Student: The target is TagF, a Burkholderia protein associated with the type VI secretion system, possibly just one domain of it.

Its sequence: MSSEAMSTMQTTPACDGEPPAWYGKIPGAGDFVNHRLSHELAGWWERWLQQGMAAMRQRGDDELARYYTVAPVWNFLIPAGAGAQCVQPGCLAPSCDRVGRYYPVIATLPMRTADYWSALPDAADAFYWQVGSALLDAIRHARAPVQLEQALAKVRLVPGAAAGSAWFGVVRRRGGRAR

The starting minibinder: MSSFEFEFELDDEEELSELDEEELELFRRSLPLWYDFLAQPPPLFGPAFVSFRADLRSFLETVRERRR

This is the structural model for those sequences.
């Protein structure tokens, strides 16, 4: 018999979390795609990604053509306050639209600061691998948006398992609050 | 200048040692593009920083798939 002593902690894998939100371009789509990213977060990501691509293009078309698409998936952790009142773990992948114009795709699971706790980094490896693999599959095989959504809908941030956190980055606040 | 900082982390040394010389060069040659990208300040509501870490598994899958 399950104990009610585990009242707010989940005693079994839960399906109550939402799947990751995602935004950007994928080769299987002809235009920007946004699934589940709030208007505020979509604007925040759009502004940053546009600025980033513009800066990257300053190195020249030849450098982009050689090195943009070979880059890895980037796993990120964005603390609350950077662009919203939520913590954003997620992945960014170098992508493009149907005609090959470079623009990334991101997927993220925005979460309340109260839901972020010390066991999260240990569980995050499986989350990052699942999200990153879904993005890469969509890029490599030119998946339709519905197909990427189906893959991401299976992703859960599973609490508790020790997976090793050595590759999960350190987050520092510059010029701000004490750490 | 913004009140913004990011950290750019590579995976641990053991995963990097699994790359051959050509793979490591290709990975490192891609980094300046992404440094320029990630150094752009995000739209901020206050001082903040973000963390990005490369997933070398995804890099290796991409590079080794192209070699086929």
């Amino acid at each position: 018999m399950s104990s009610e002593a585990m009242s707010t902690m989940q005693t079994t894998p839960a399906c109550d979390g939402e799947p990751p939100a995602w935004y950007g371009k994928i080769p299987g789509a002809g235009d920007f795609v946004n699934h589940r990213l709030s208007h505020e977060l979509a604007g925040w990501w759009e502004r940053w990604l546009q600025q980033g691509m513009a800066a990257m293009r300053q190195r020249g078309d030849d450098e982009l053509a050689r090195y943009y698409t070979v880059a890895p998936v980037w796993n990120f952790l964005i603390p609350a306050g950077a662009g919203a009142q939520c913590v954003q773990p997620g992945c960014l992948a170098p992508s493009c639209d149907r005609v090959g114009r470079y623009y990334p795709v991101i997927a993220t699971l925005p979460m309340r600061t109260a839901d972020y706790w010390s066991a999260l980094p240990d569980a995050a490896d499986a989350f990052y691998w699942q999200v990153g693999s879904a993005l890469l599959d969509a890029i490599r095989h030119a998946r339709a948006p519905v197909q990427l959504e189906q893959a991401l809908a299976k992703v859960r941030l599973v609490p508790g398992a020790a997976a090793g956190s050595a590759w999960f980055g350190v987050v520092r606040r510059r010029g701000g609050r004490a750490r | 200048m913004s009140s913004f900082e990011f950290e750019f982390e590579l995976d641990d040394e053991e995963e990097l040692s699994e790359l051959d010389e050509e793979e490591l060069e290709l990975f490192r040659r891609s980094l300046p593009l992404w440094y320029d990208f990630l150094a752009q300040p995000p739209p901020l509501f206050g001082p903040a920083f973000v963390s990005f870490r490369a997933d070398l598994r995804s890099f290796l899958e991409t590079v080794r798939e192209r070699r086929r």

Where is the site?

Tutor: The binder's second helix lies against the target's helical face around W48, M56 and R59, while its second strand pairs with target N75 to L77. All structures and outcomes here are computed predictions, with nothing measured in a laboratory.

Student: Gain, loss or no change from L33A with F49Y?

Tutor: No predicted change. Binder L33, in the second helix, touches target M56, R59, E63, L64 and Y67, whereas alanine reaches only M56. On the second strand, tyrosine 49 trades target V171 to R173 for R174. New contacts from the binder's N-terminal region may compensate. Neither substitution is kept.

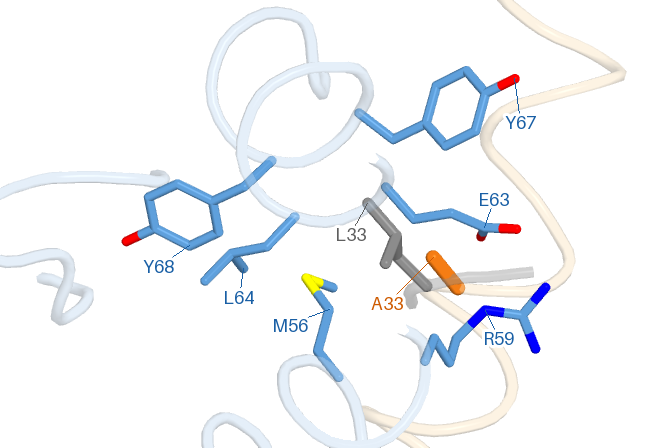
L33A near target M56, R59 and Y67, with the old side chain gray, the new one orange and target residues blue. Dashes in these pictures mark polar contacts in a single prediction; the description keeps to bonds found in a majority of the models.

Student: Is predicted binding lower or higher after P32D?

Tutor: Higher, so this becomes the working design. Either residue makes a backbone hydrogen bond to target R59, but binder S30 and W34 now bond to the target backbone at Y67, Y68 and A71. Removing proline may let the second helix settle better, and a negative charge plausibly suits the nearby arginine.

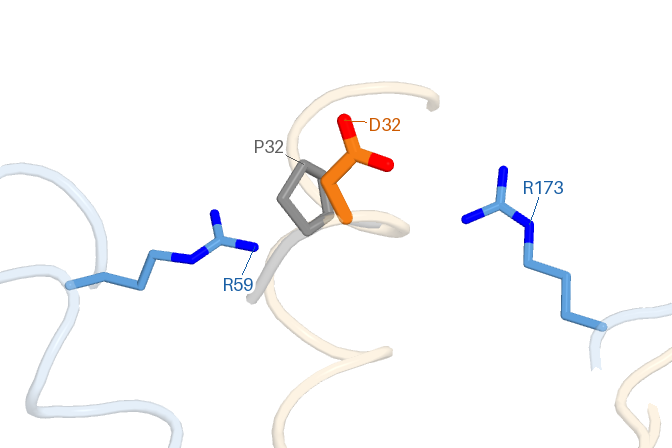
P32D with target R59 and R173.

Student: How does the R53K variant compare with the working design?

Tutor: It matches closely in predicted affinity and is set aside. Both second-strand residues touch target W167 and pair with N75 through the backbone, which needs no particular side chain.

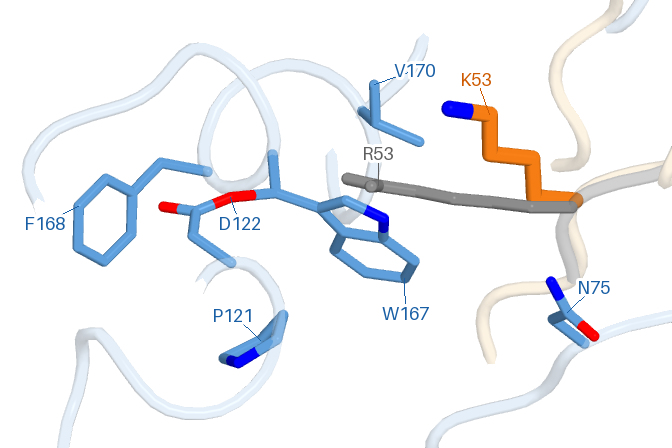
R53K with target N75 and W167.

Student: What is the net effect of Q40S?

Tutor: A predicted gain, and it is kept. The loop glutamine has a backbone hydrogen bond to target W48 and touches Q51, G52 and A55, while serine only grazes W48. Binder F37 takes over the bond, and binder P41 meets target W44. The smaller residue may let its neighbours fit around these tryptophans.

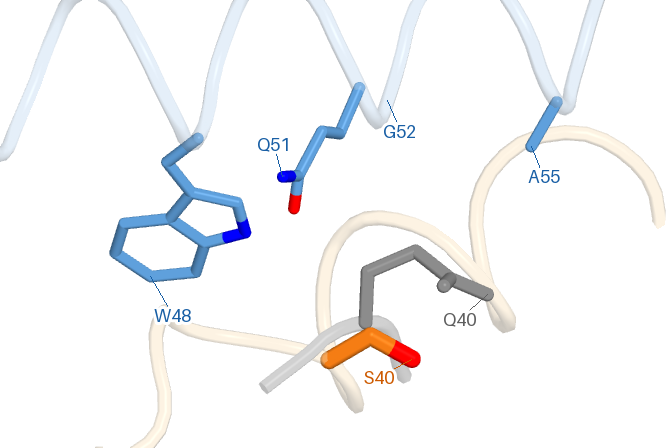
Q40S with target W48, Q51, G52 and A55.

Student: Gain, loss or no change from F49T with V50I?

Tutor: A predicted gain, and both join the working design. On the second strand, position 49 only brushes target L77 and P79 either way. Valine 50 touches target I78, while isoleucine also reaches W44 and W48. Fuller hydrophobic packing is a likely reason, though neither substitution appears alone.

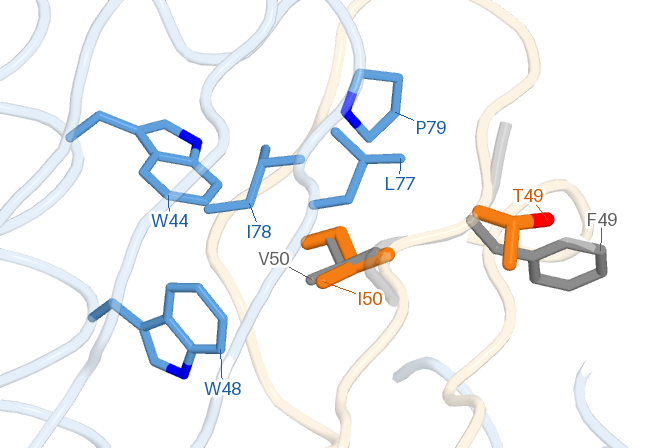
V50I and F49T with target W44, W48, I78 and P79.

Student: Is predicted binding lower or higher after S51V?

Tutor: Essentially the same, so serine stays. Valine generally suits strands, but it keeps the same backbone pairing with target L77 and adds no contact.

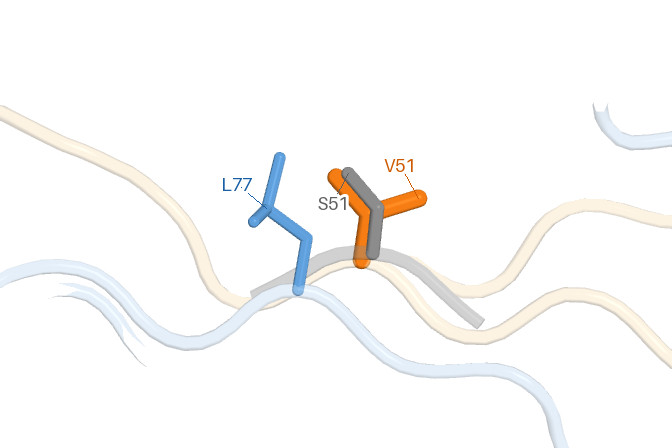
S51V with target L77.

Student: How does F37L with R53I compare?

Tutor: Its predicted affinity is about equal, and neither is kept. In the second helix, leucine retains target W48, L49, G52 and M56 but loses L92 and P104. Binder W34 picks up P104, perhaps compensating. Isoleucine 53 loses target W167 yet still pairs with N75.

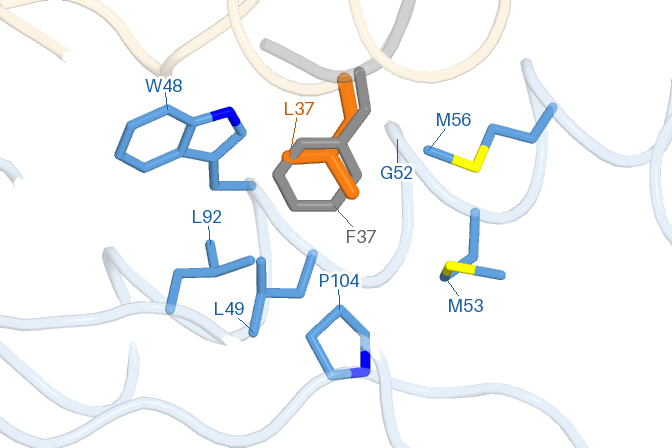
F37L with target W48, M56, L92 and P104.

Student: What is the net effect of E5A with L31F?

Tutor: None is predicted, so the working design stands. On the first strand, glutamate 5 touches target R172, while alanine only skims F168. In the second helix, phenylalanine 31 meets target W74 just as leucine does, so the ring seems to offer nothing extra.

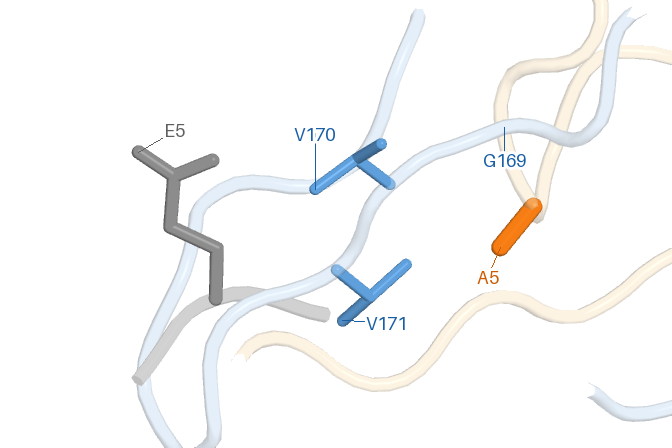
E5A near target G169 to V171, with the old binder laid onto the new pose.

Student: Gain, loss or no change from L33K?

Tutor: A large predicted loss, so leucine stays. Lysine forms a salt bridge with target E63, but gives up M56, L64 and Y68 and brings positive charge close to R59. Binder D32 and W34 also lose hydrogen bonds to the target. Since the variant with alanine here holds level, the charge is a likelier cause than the missing leucine.

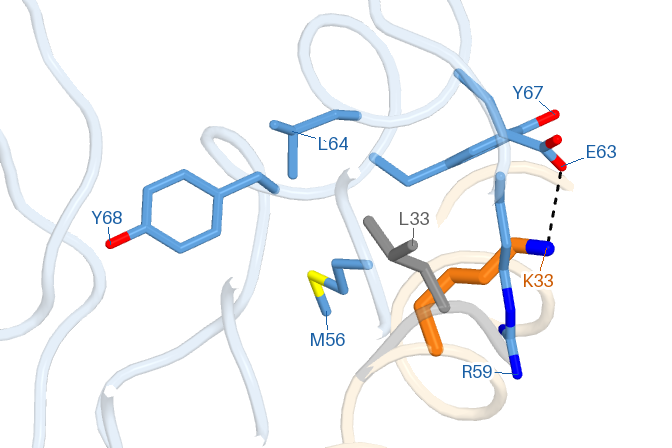
L33K with target M56, R59, E63 and L64.

Student: Is predicted binding lower or higher after D36E with A39S?

Tutor: Neither, and both are dropped. These second-helix substitutions remove D36's salt bridge to target R59 and A39's faint touch on R179, and neither new residue finds a lasting partner. That salt bridge appears dispensable.

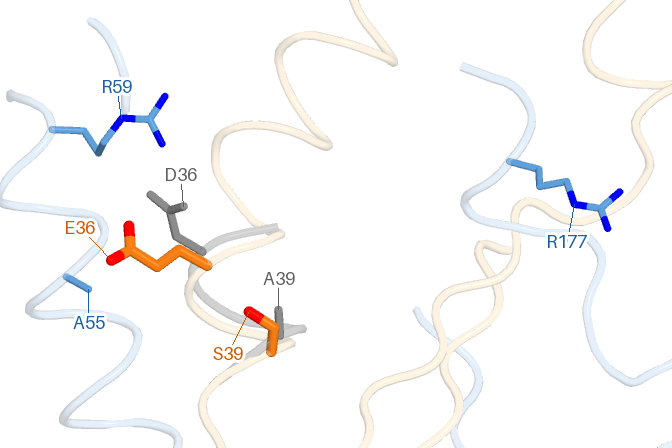
D36E and A39S with target A55, R59 and R177.

Student: How does the S58W variant compare?

Tutor: It falls short in predicted affinity and is discarded. Serine, in the third helix, hydrogen-bonds to the backbone of target V73 and to R140. Tryptophan loses those bonds while spreading over target P72, V73, W129 and G132 to L136. Binder W34, F37 and A54 also shed contacts, so the bulk may disturb the fit elsewhere.

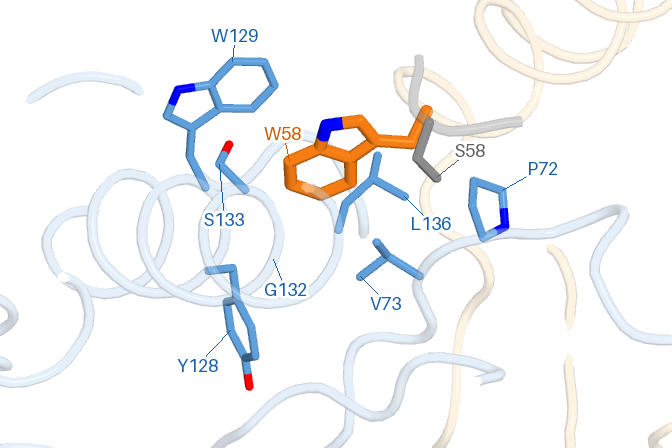
S58W with target P72, V73, W129 and L136.

Student: What is the net effect of R29S, S30T, F37L and L44F together?

Tutor: A predicted gain, and all are carried forward. In the second helix, serine 29 still touches target Y67 but loses arginine's hydrogen bond to it and salt bridge to E63. Threonine 30 swaps a bond to the Y67 backbone for contact with target V70 and A71. Leucine 37 again gives up target L92 and P104, while binder W34 gains P104 and the Y67 bond. In the loop, phenylalanine 44 adds target P79 to leucine's W44, G81 and A82. Better nonpolar packing may explain the gain, but no single substitution can take the credit.

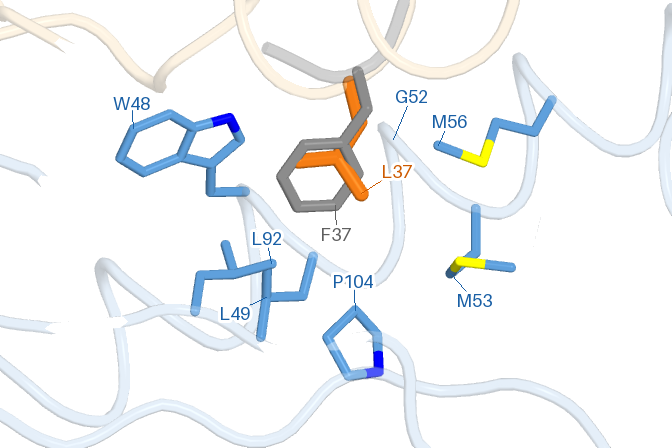
F37L with target L49, G52, L92 and P104.

Student: Gain, loss or no change from P47E with R53K?

Tutor: No predicted change, so neither is adopted. Loop position 47 has no persistent target contact with either residue, and lysine 53 preserves the backbone pairing with target N75.

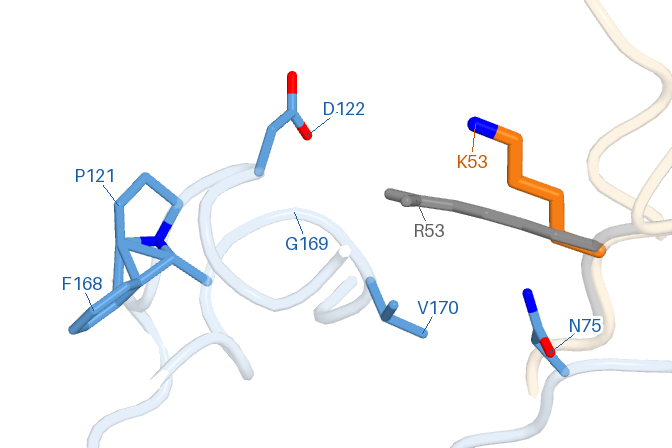
R53K with target N75 and F168 to V170.

Student: Is predicted binding lower or higher after S51V on this working design?

Tutor: Much the same, and serine remains. Once more, either residue simply pairs with the backbone of target L77.

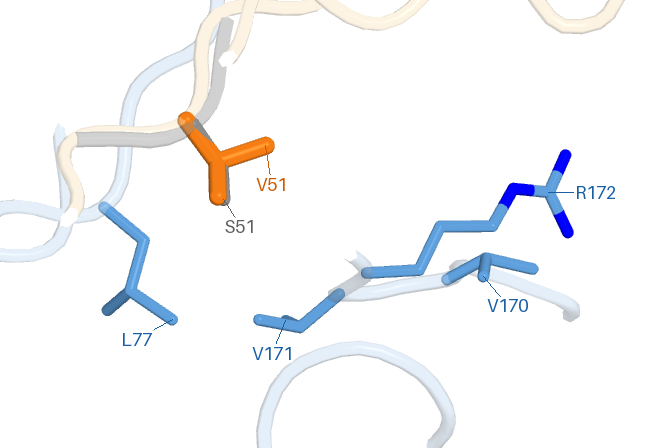
S51V with target L77 and V170 to R172.

Student: How does the variant with E5G, L38V, I50T and D55N compare?

Tutor: Its predicted binding is weaker, so it is set aside. Glycine 5 loses a marginal contact with target R174. Valine 38, in the second helix, still meets target W74, and loop asparagine 55 keeps the backbone pairing with V73. Threonine 50 only grazes target W48 and I78, where isoleucine sits snugly. A polar group in that hydrophobic patch is a plausible cause, though it is not isolated, and binder T30 and W34 lose contacts too.

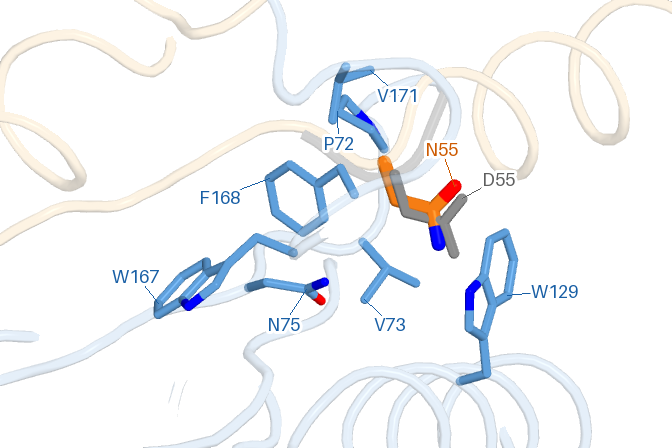
D55N with target P72, V73 and N75.

Student: Which design is best overall?

Tutor: The one carrying R29S, S30T, P32D, F37L, Q40S, L44F, F49T and V50I. It is predicted to bind far better than the start, with a confidently modelled interface.

Its sequence: MSSFEFEFELDDEEELSELDEEELELFRSTLDLWYDLLASPPPFFGPATISFRADLRSFLETVRERRR

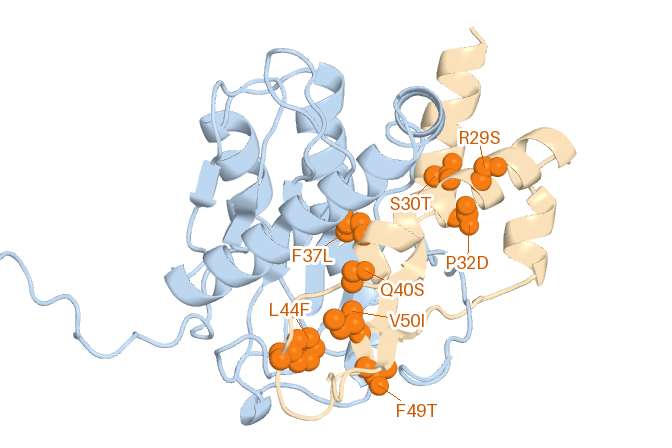
The whole final complex, with the target pale blue, the binder pale orange and side chains that differ from the start as orange spheres.

Student: What does this target want from a binder?

Tutor: The predictions favor nonpolar side chains along the second helix. Binder W34, never substituted, lies among target M56, Y68, W74 and P94, flanked by L33 and by leucine or phenylalanine at 37. Around target W44, W48, I78 and P79, they favor a small residue at binder 40 and hydrophobes such as F44 and I50, although those two arrive with other substitutions.

Backbone pairing from binder 51, 53 and 55 to target L77, N75 and V73 persists throughout, and 51 and 53 tolerate different side chains. Aspartate suits binder 32, where it ends up in a salt bridge with target R59, and a small hydrogen-bonding serine suits 58.

The predictions argue against positive charge at binder 33, a bulky ring at 58 and, less certainly, a polar residue at 50.